# Nanobody variants against a Pseudomonadota acetyltransferase

Target acetyltransferase: MEIVLKKFGSVDFDDYLRLVSDIRVMAMITERSIPADEARRDYDTLLADNQAQGSLGHFRILSAPQCDFIGLAKLSLTKEDPHAAELGYMMLPEYWGQGIGGKVARLLVELADRQPGLRSLFAIIDPSNLPSRKILTGAGFTTRELKDFDGLPGEILERQVRRSENSR

Starting nanobody: QVQLQESGGGLVQPGGSLRLSCAASGSISSDNAMGWYRQTPGNQRELVATIDSDGDTDYADSLKGRFTISRENAENTVYLQMNSLKPEDTAIYYCKYVNGGAAFLYGSYWGQGTQVTVSS

Predicted starting complex, target first:
């Protein structure tokens, strides 16, 4: 399956809502589905962040050429370090187990490698999440640290941005 | 949407063995991992072992050779065989389930915990 990433825009709320209202998706993140009024507030924040971050931010994962909505991908600058971006993704359950996570990670890494001023990427996963670690290490990430996040075990993986240095 | 049922904990003498089990029910994805963390009082939970739906495993370095994780996919059940138990293995052992469909930090499904006590 071919996929493309396109930033979320003002007309894409229904796709966002479909994702965050699915308890199978959100059970591991918020342990509940997100009701429509809360999703709208979160989405307004997402759109504002997308506007502020230029080519980075939050993206729809779409099948190509059909443009079916698959999920959300993230490559977002943090307030703590404007030269580092967090990589993440989540998908509708229909698309799990099809290698799409690996394709998303590769596309996000390619995007990051083209961004002027970006120096590093990181991802944060549960240390027991072996499927996601395999995807990230396959995309060039290495474990930087194991860390507690308010009682949740976490693993921070990091990758340096790679640009072509051989061009004169 | 996922419930975890842990069993197999208890009291054992140093050098003894225990087998923990954890059965997952509910909305189980085809691409997941299940495993165990353990926690002693005053300390953070630490990974013990994990196994994914493909059968690939990972272990805490200090536990290699003594603990073995295995999986029965038909029943969505994982087992932790703990051999050569030491007093330092005394902890609450928590089963955990994660889906492979996302790369975010998860407040993932946890079991209620089962106590393992190795008497000194």
């Amino acid at each position: 399956m071919e996929i493309v990433l396109k930033k979320f825009g003002s007309v894409d709320f229904d796709d966002y809502l479909r994702l965050v209202s699915d308890i199978r998706v959100m059970a591991m993140i918020t342990e509940r589905s997100i009701p429509a009024d809360e999703a709208r507030r979160d989405y307004d924040t997402l759109l504002a962040d997308n506007q502020a971050q230029g080519s980075l931010g939050h993206f729809r994962i779409l099948s190509a050429p059909q443009c079916d909505f698959i999920g959300l991908a993230k490559l977002s600058l943090t307030k703590e370090d404007p030269h580092a971006a967090e990589l993440g993704y989540m998908m509708l359950p229909e698309y799990w187990g099809q290698g799409i996570g690996g394709k998303v990670a590769r596309l996000l890494v390619e995007l990051a490698d083209r961004q002027p001023g970006l120096r590093s990427l990181f991802a944060i996963i549960d240390p027991s999440n072996l499927p996601s670690r395999k995807i990230l290490t396959g995309a060039g990430f290495t474990t930087r640290e194991l860390k507690d996040f308010d009682g949740l075990p976490g693993e921070i993986l990091e990758r340096q941005v790679r640009r072509s240095e051989n061009s004169r | 949407q996922v419930q975890l049922q842990e069993s197999g904990g208890g009291l054992v003498q140093p050098g003894g063995s225990l087998r923990l089990s954890c059965a997952a029910s509910g909305s189980i994805s085809s691409d997941n991992a299940m495993g165990w963390y353990r926690q002693t009082p005053g300390n953070q939970r630490e990974l013990v072992a994990t196994i994914d739906s493909d059968g690939d495993t990972d272990y805490a370095d200090s536990l290699k050779g003594r603990f073995t994780i295995s999986r029965e996919n038909a029943e969505n059940t994982v087992y932790l065989q703990m051999n050569s138990l030491k007093p330092e293995d005394t902890a609450i052992y928590y089963c955990k389930y994660v889906n492979g469909g996302a790369a975010f930090l998860y407040g993932s499904y946890w079991g209620q915990g089962t106590q393992v006590t190795v008497s000194s």

Residues are numbered sequentially along each chain, not by an antibody scheme. All structures and binding changes here are computed predictions, not observations.

## 1. T50K and A103L

Nanobody T50, in CDR2, hydrogen-bonds to the backbone of target S128, while A103 in CDR3 pairs backbones with target Y89. The variant is predicted to bind far more weakly than the starting design, which remains the incumbent. No reliable pose emerges. Lysine may be too long to replace threonine's close-range bond, though either swap could be responsible.

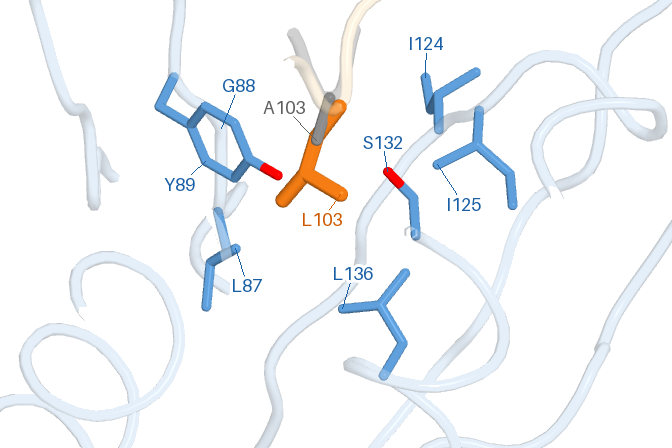
A103L near target L87, Y89 and I125, with the old side chain gray, the new one orange and target residues blue. Here and below, any dashes link polar atoms that lie close in one sampled model; the text goes by what most predictions agree on, which may be fewer bonds.

## 2. G101A and A103I

In CDR3, G101 makes a backbone hydrogen bond with target M91, and A103 with target Y89. These swaps are predicted to strengthen binding, and both enter the incumbent. A101 trades its bond for contact with target W96. I103 keeps the backbone pairing and also reaches target G88, S132 and L136, plausibly filling nonpolar space between strand and helix.

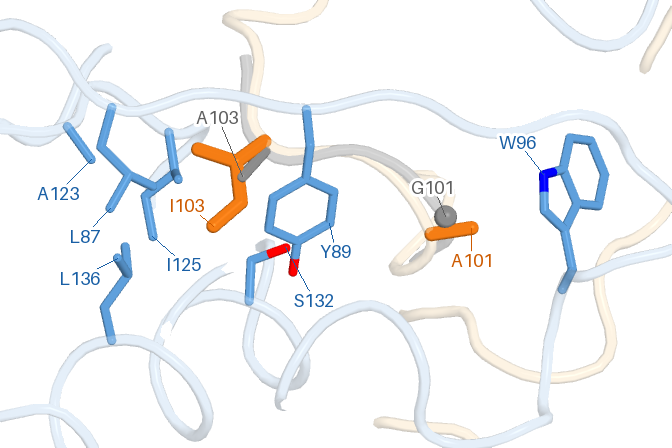
A103I and G101A among target Y89, W96, S132 and L136.

## 3. S27E, T50R and Y97W

S27 in CDR1 grazes target R24, T50 bonds to target S128, and Y97 in CDR3 has no lasting partner. A far weaker binder is expected, so the incumbent stays. The binding mode becomes uncertain. A long, basic residue at 50 is again a suspect, but is not tested alone.

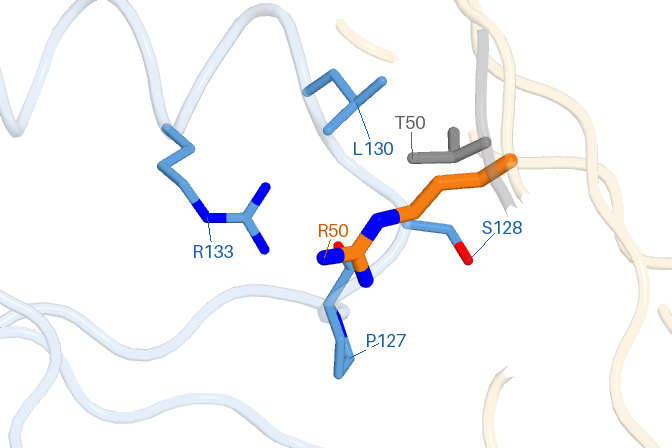
T50R beside target P127, S128 and R133.

## 4. D56E and A102L

D56 in CDR2 forms a salt bridge with target K134. A102 in CDR3 touches target M90, and its backbone bonds to target S132. The pair is predicted to weaken binding and is dropped. E56 keeps the bridge and L102 adds target M28, so the contacts do not explain the decline.

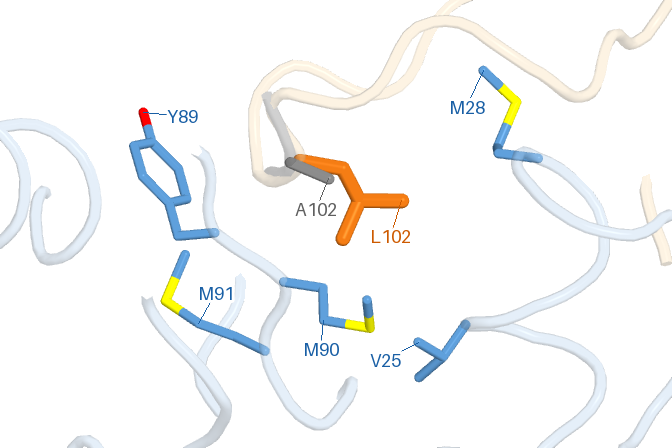
A102L near target V25, M28 and M90.

## 5. T50H, N99L and G107Y

T50 bonds to target S128. In CDR3, N99 rests against target M28, and G107 pairs backbones with that same residue. Predicted binding is far weaker, leaving the incumbent unchanged. The nanobody cannot be placed with confidence; rings at 50 and 107 may crowd spots where it closely approaches the target backbone.

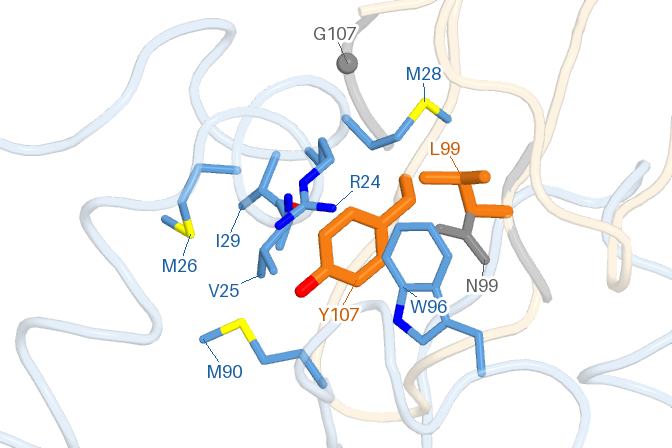
G107Y and N99L near target M28, I29 and W96, with the variant laid onto the earlier design's pose.

## 6. G100L and L105P

In CDR3, G100 skims target N129, P131 and S132, while L105 nestles against target I124, F149 and L152. This variant is expected to be a far weaker binder and is discarded. Its pose is unresolved. Replacing glycine and introducing proline both restrict the backbone, so either could distort the loop.

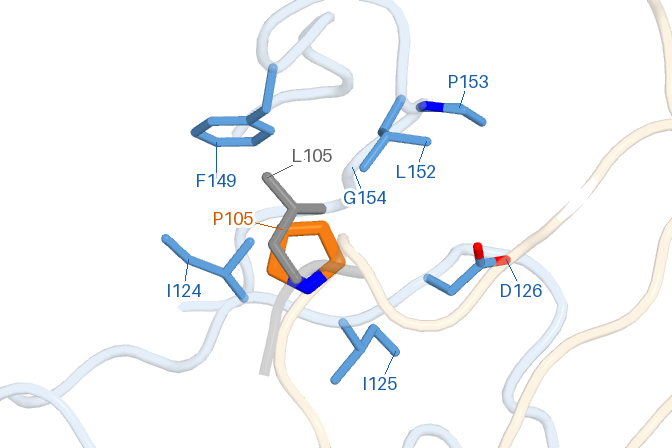
L105P facing target I124, F149 and L152.

## 7. A33T and G107I

A33 in CDR1 lies against target P131, and G107 bonds to the backbone of target M28. The swaps are predicted to weaken binding greatly, and neither is kept. With no dependable pose, one can only infer that branched side chains may lack room at one or both sites.

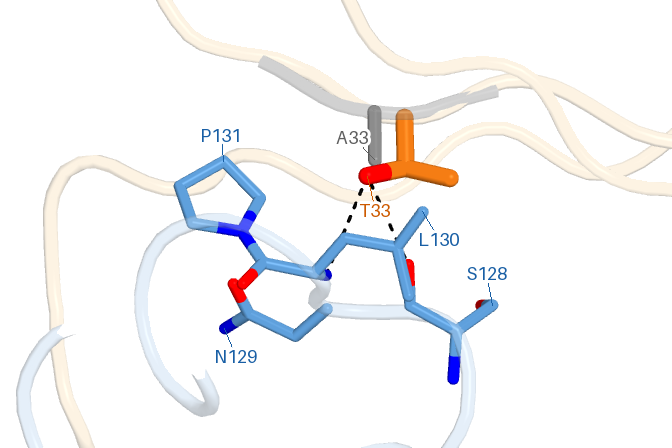
A33T beside target S128, L130 and P131.

## 8. S53T, A102F and G107S

S53 in CDR2 has no stable target contact, A102 touches target M90, and G107 bonds to target M28. The variant is predicted to bind more tightly and becomes the incumbent, with all three swaps.

F102 keeps the backbone bond to target S132 and spreads across target V25, M28, I29, M90 and W96. T53 remains unengaged, and S107 only brushes the target. The ring is the likeliest contributor, covering a hydrophobic pocket more fully than alanine or leucine, although its effect is not isolated.

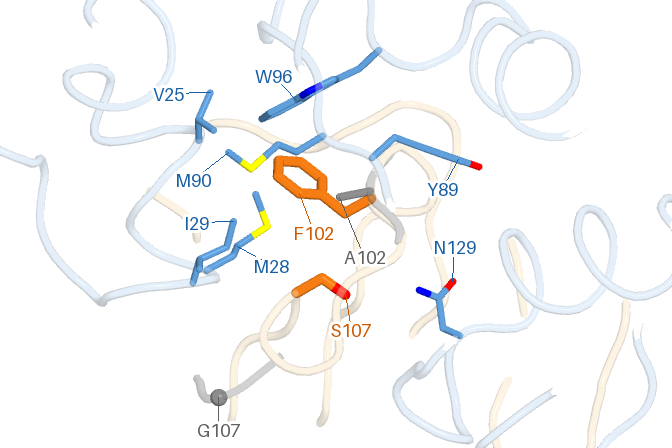
A102F and G107S with target V25, M28, I29, M90 and W96.

## 9. A101H and Y106F

A101 touches target W96, and Y106 in CDR3 leans on target I29 and L152. A weaker binder is expected, and the incumbent holds. H101 still meets target W96, while F106 exchanges target L152 for M28. That shift or histidine's bulk might be the cost.

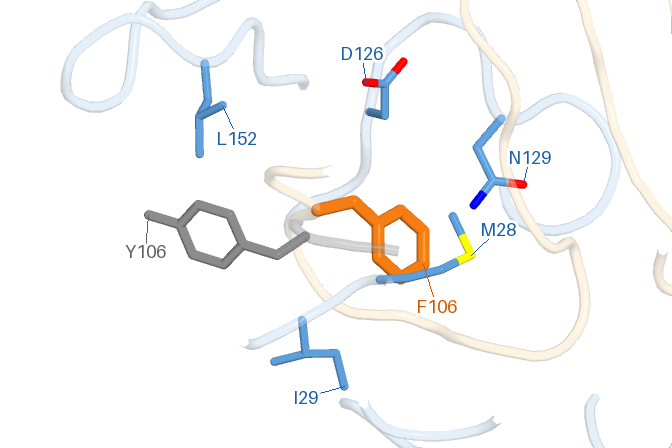
Y106F near target M28, I29 and L152.

## 10. V98F and I103L

V98 in CDR3 sits against target D126 and N129. I103 occupies the site formed by target L87, G88, Y89, I125, S132 and L136. The variant is predicted to bind far more weakly and is set aside. Both new residues keep the same partners, so contacts offer no explanation. Both swaps do remove β-branching, which may help hold CDR3 extended.

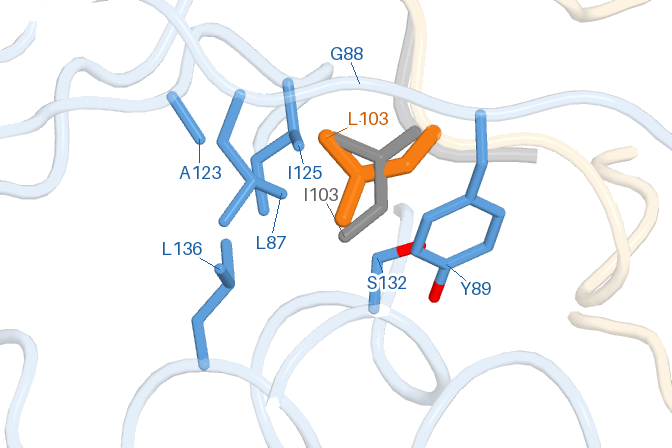
I103L among target L87, Y89, I125 and L136.

## 11. V98M and Y106W

V98 contacts target D126 and N129, and Y106 contacts target I29 and L152. Enlarging both is predicted to weaken binding sharply, so the incumbent stands. M98 also reaches target S128, W106 makes only glancing contact, and nanobody Y37 loses its bond to the S128 backbone. Larger residues at 98 may sit poorly against this polar target loop.

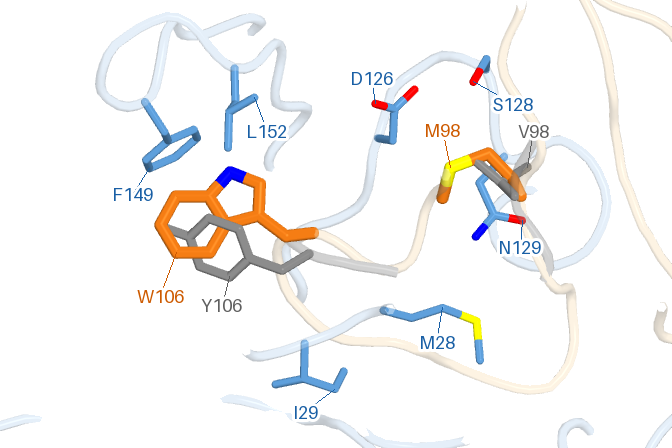
V98M and Y106W near target I29, D126, S128 and L152.

## 12. D54E and Y109F

D54 in CDR2 forms a salt bridge with target K134, and Y109 in CDR3 covers target A27 and M28. Predicted binding is essentially unchanged, and the incumbent is retained. E54 and F109 preserve these contacts, suggesting that the charge and the ring matter more than the acid's length or the hydroxyl.

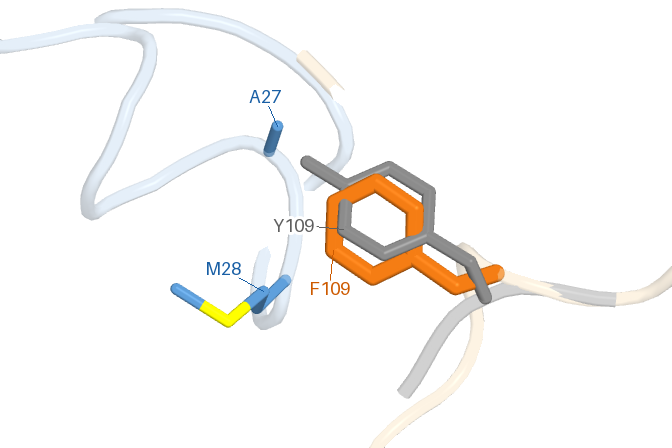
Y109F against target A27 and M28.

## 13. D52S, D54S and A101V

D52 and D54 in CDR2 both pair with the charge of target K134, while A101 touches target W96. The result is expected to be a far weaker binder and is not adopted. S52 still contacts target L130 and P131, but neither serine can form a salt bridge, which is the probable cost. V101 adds target M91 while nanobody F102 loses target M28, so CDR3 may also be displaced.

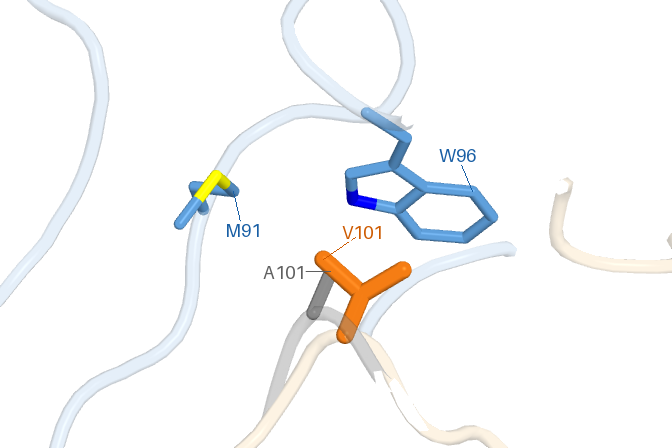
A101V beside target M91 and W96.

## 14. D31P, A33T and Y109S

In CDR1, D31 grazes target G97 and P131, and A33 rests on P131. Y109 covers target A27 and M28. Binding is predicted to be far weaker, and the incumbent carries on.

P31 contacts target P131, and T33 bonds to the backbones of target S128 and L130. However, nanobody Y37 loses its bonds to target D126 and the S128 backbone, and S109 scarcely reaches the target. The new bonds apparently do not make up for the disturbed network and missing ring.

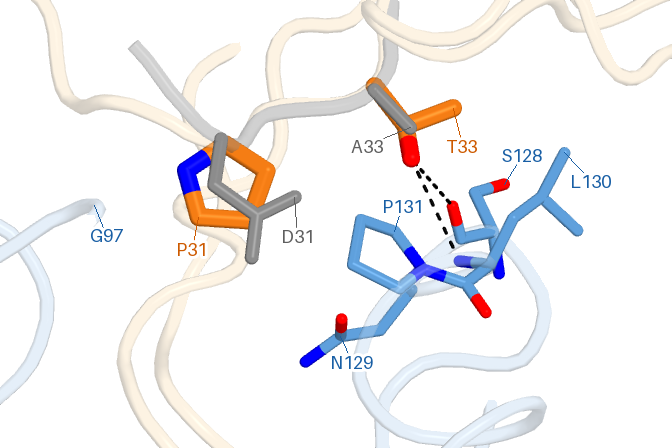
A33T and D31P near target G97, S128, L130 and P131.

## 15. I103V and F104T

I103 sits between the target's Y89 strand and S132 helix, and neighboring F104 contacts target I29, Y89 and M90. These swaps are predicted to strengthen binding, and both join the incumbent.

V103 keeps the backbone pairing with target Y89 and contact with G88 and I125, while T104 touches the target only lightly. Nanobody N99 gains target W96, and S107 bonds to the target M28 backbone. Smaller β-branched residues may let CDR3 settle better around F102.

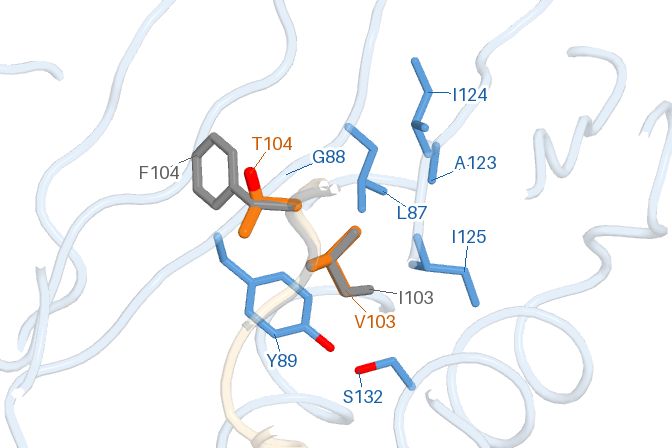
I103V and F104T near target Y89, I124 and I125.

## What the target wants

The best design overall is variant 15, carrying S53T, G101A, A102F, A103V, F104T and G107S. It has a confidently modelled interface and is predicted to bind far more tightly than the start.

Final nanobody: QVQLQESGGGLVQPGGSLRLSCAASGSISSDNAMGWYRQTPGNQRELVATIDTDGDTDYADSLKGRFTISRENAENTVYLQMNSLKPEDTAIYYCKYVNGAFVTLYSSYWGQGTQVTVSS

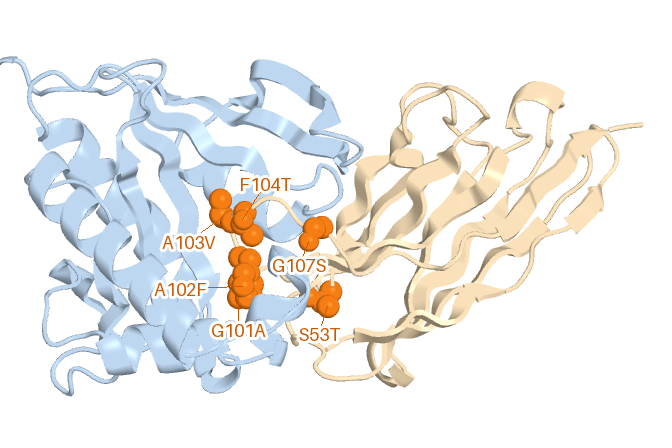
The final complex, with the target pale blue, the nanobody pale orange and side chains that differ from the start as orange spheres.

In CDR3, the predictions favor phenylalanine at 102 for the target's hydrophobic M28/M90/W96 pocket, and valine or isoleucine at 103, pairing backbones with target Y89. They favor compact residues at 98, 101, 104 and 107, leucine at 105 against target I124 and F149, tyrosine at 106, and an aromatic ring at 109 over target A27 and M28.

The polar side of the interface calls for CDR2 acids at 52, 54, 56 and 58, facing target R133 and K134. Nanobody Y37, T50 and K96 hold target D126 and S128.

The modelled results argue against large residues at 50, 98 or 107, threonine at 33, leucine at 100 or 103, proline at 105, and removing the CDR2 acids. Because every variant combines swaps, each single-position preference remains an inference.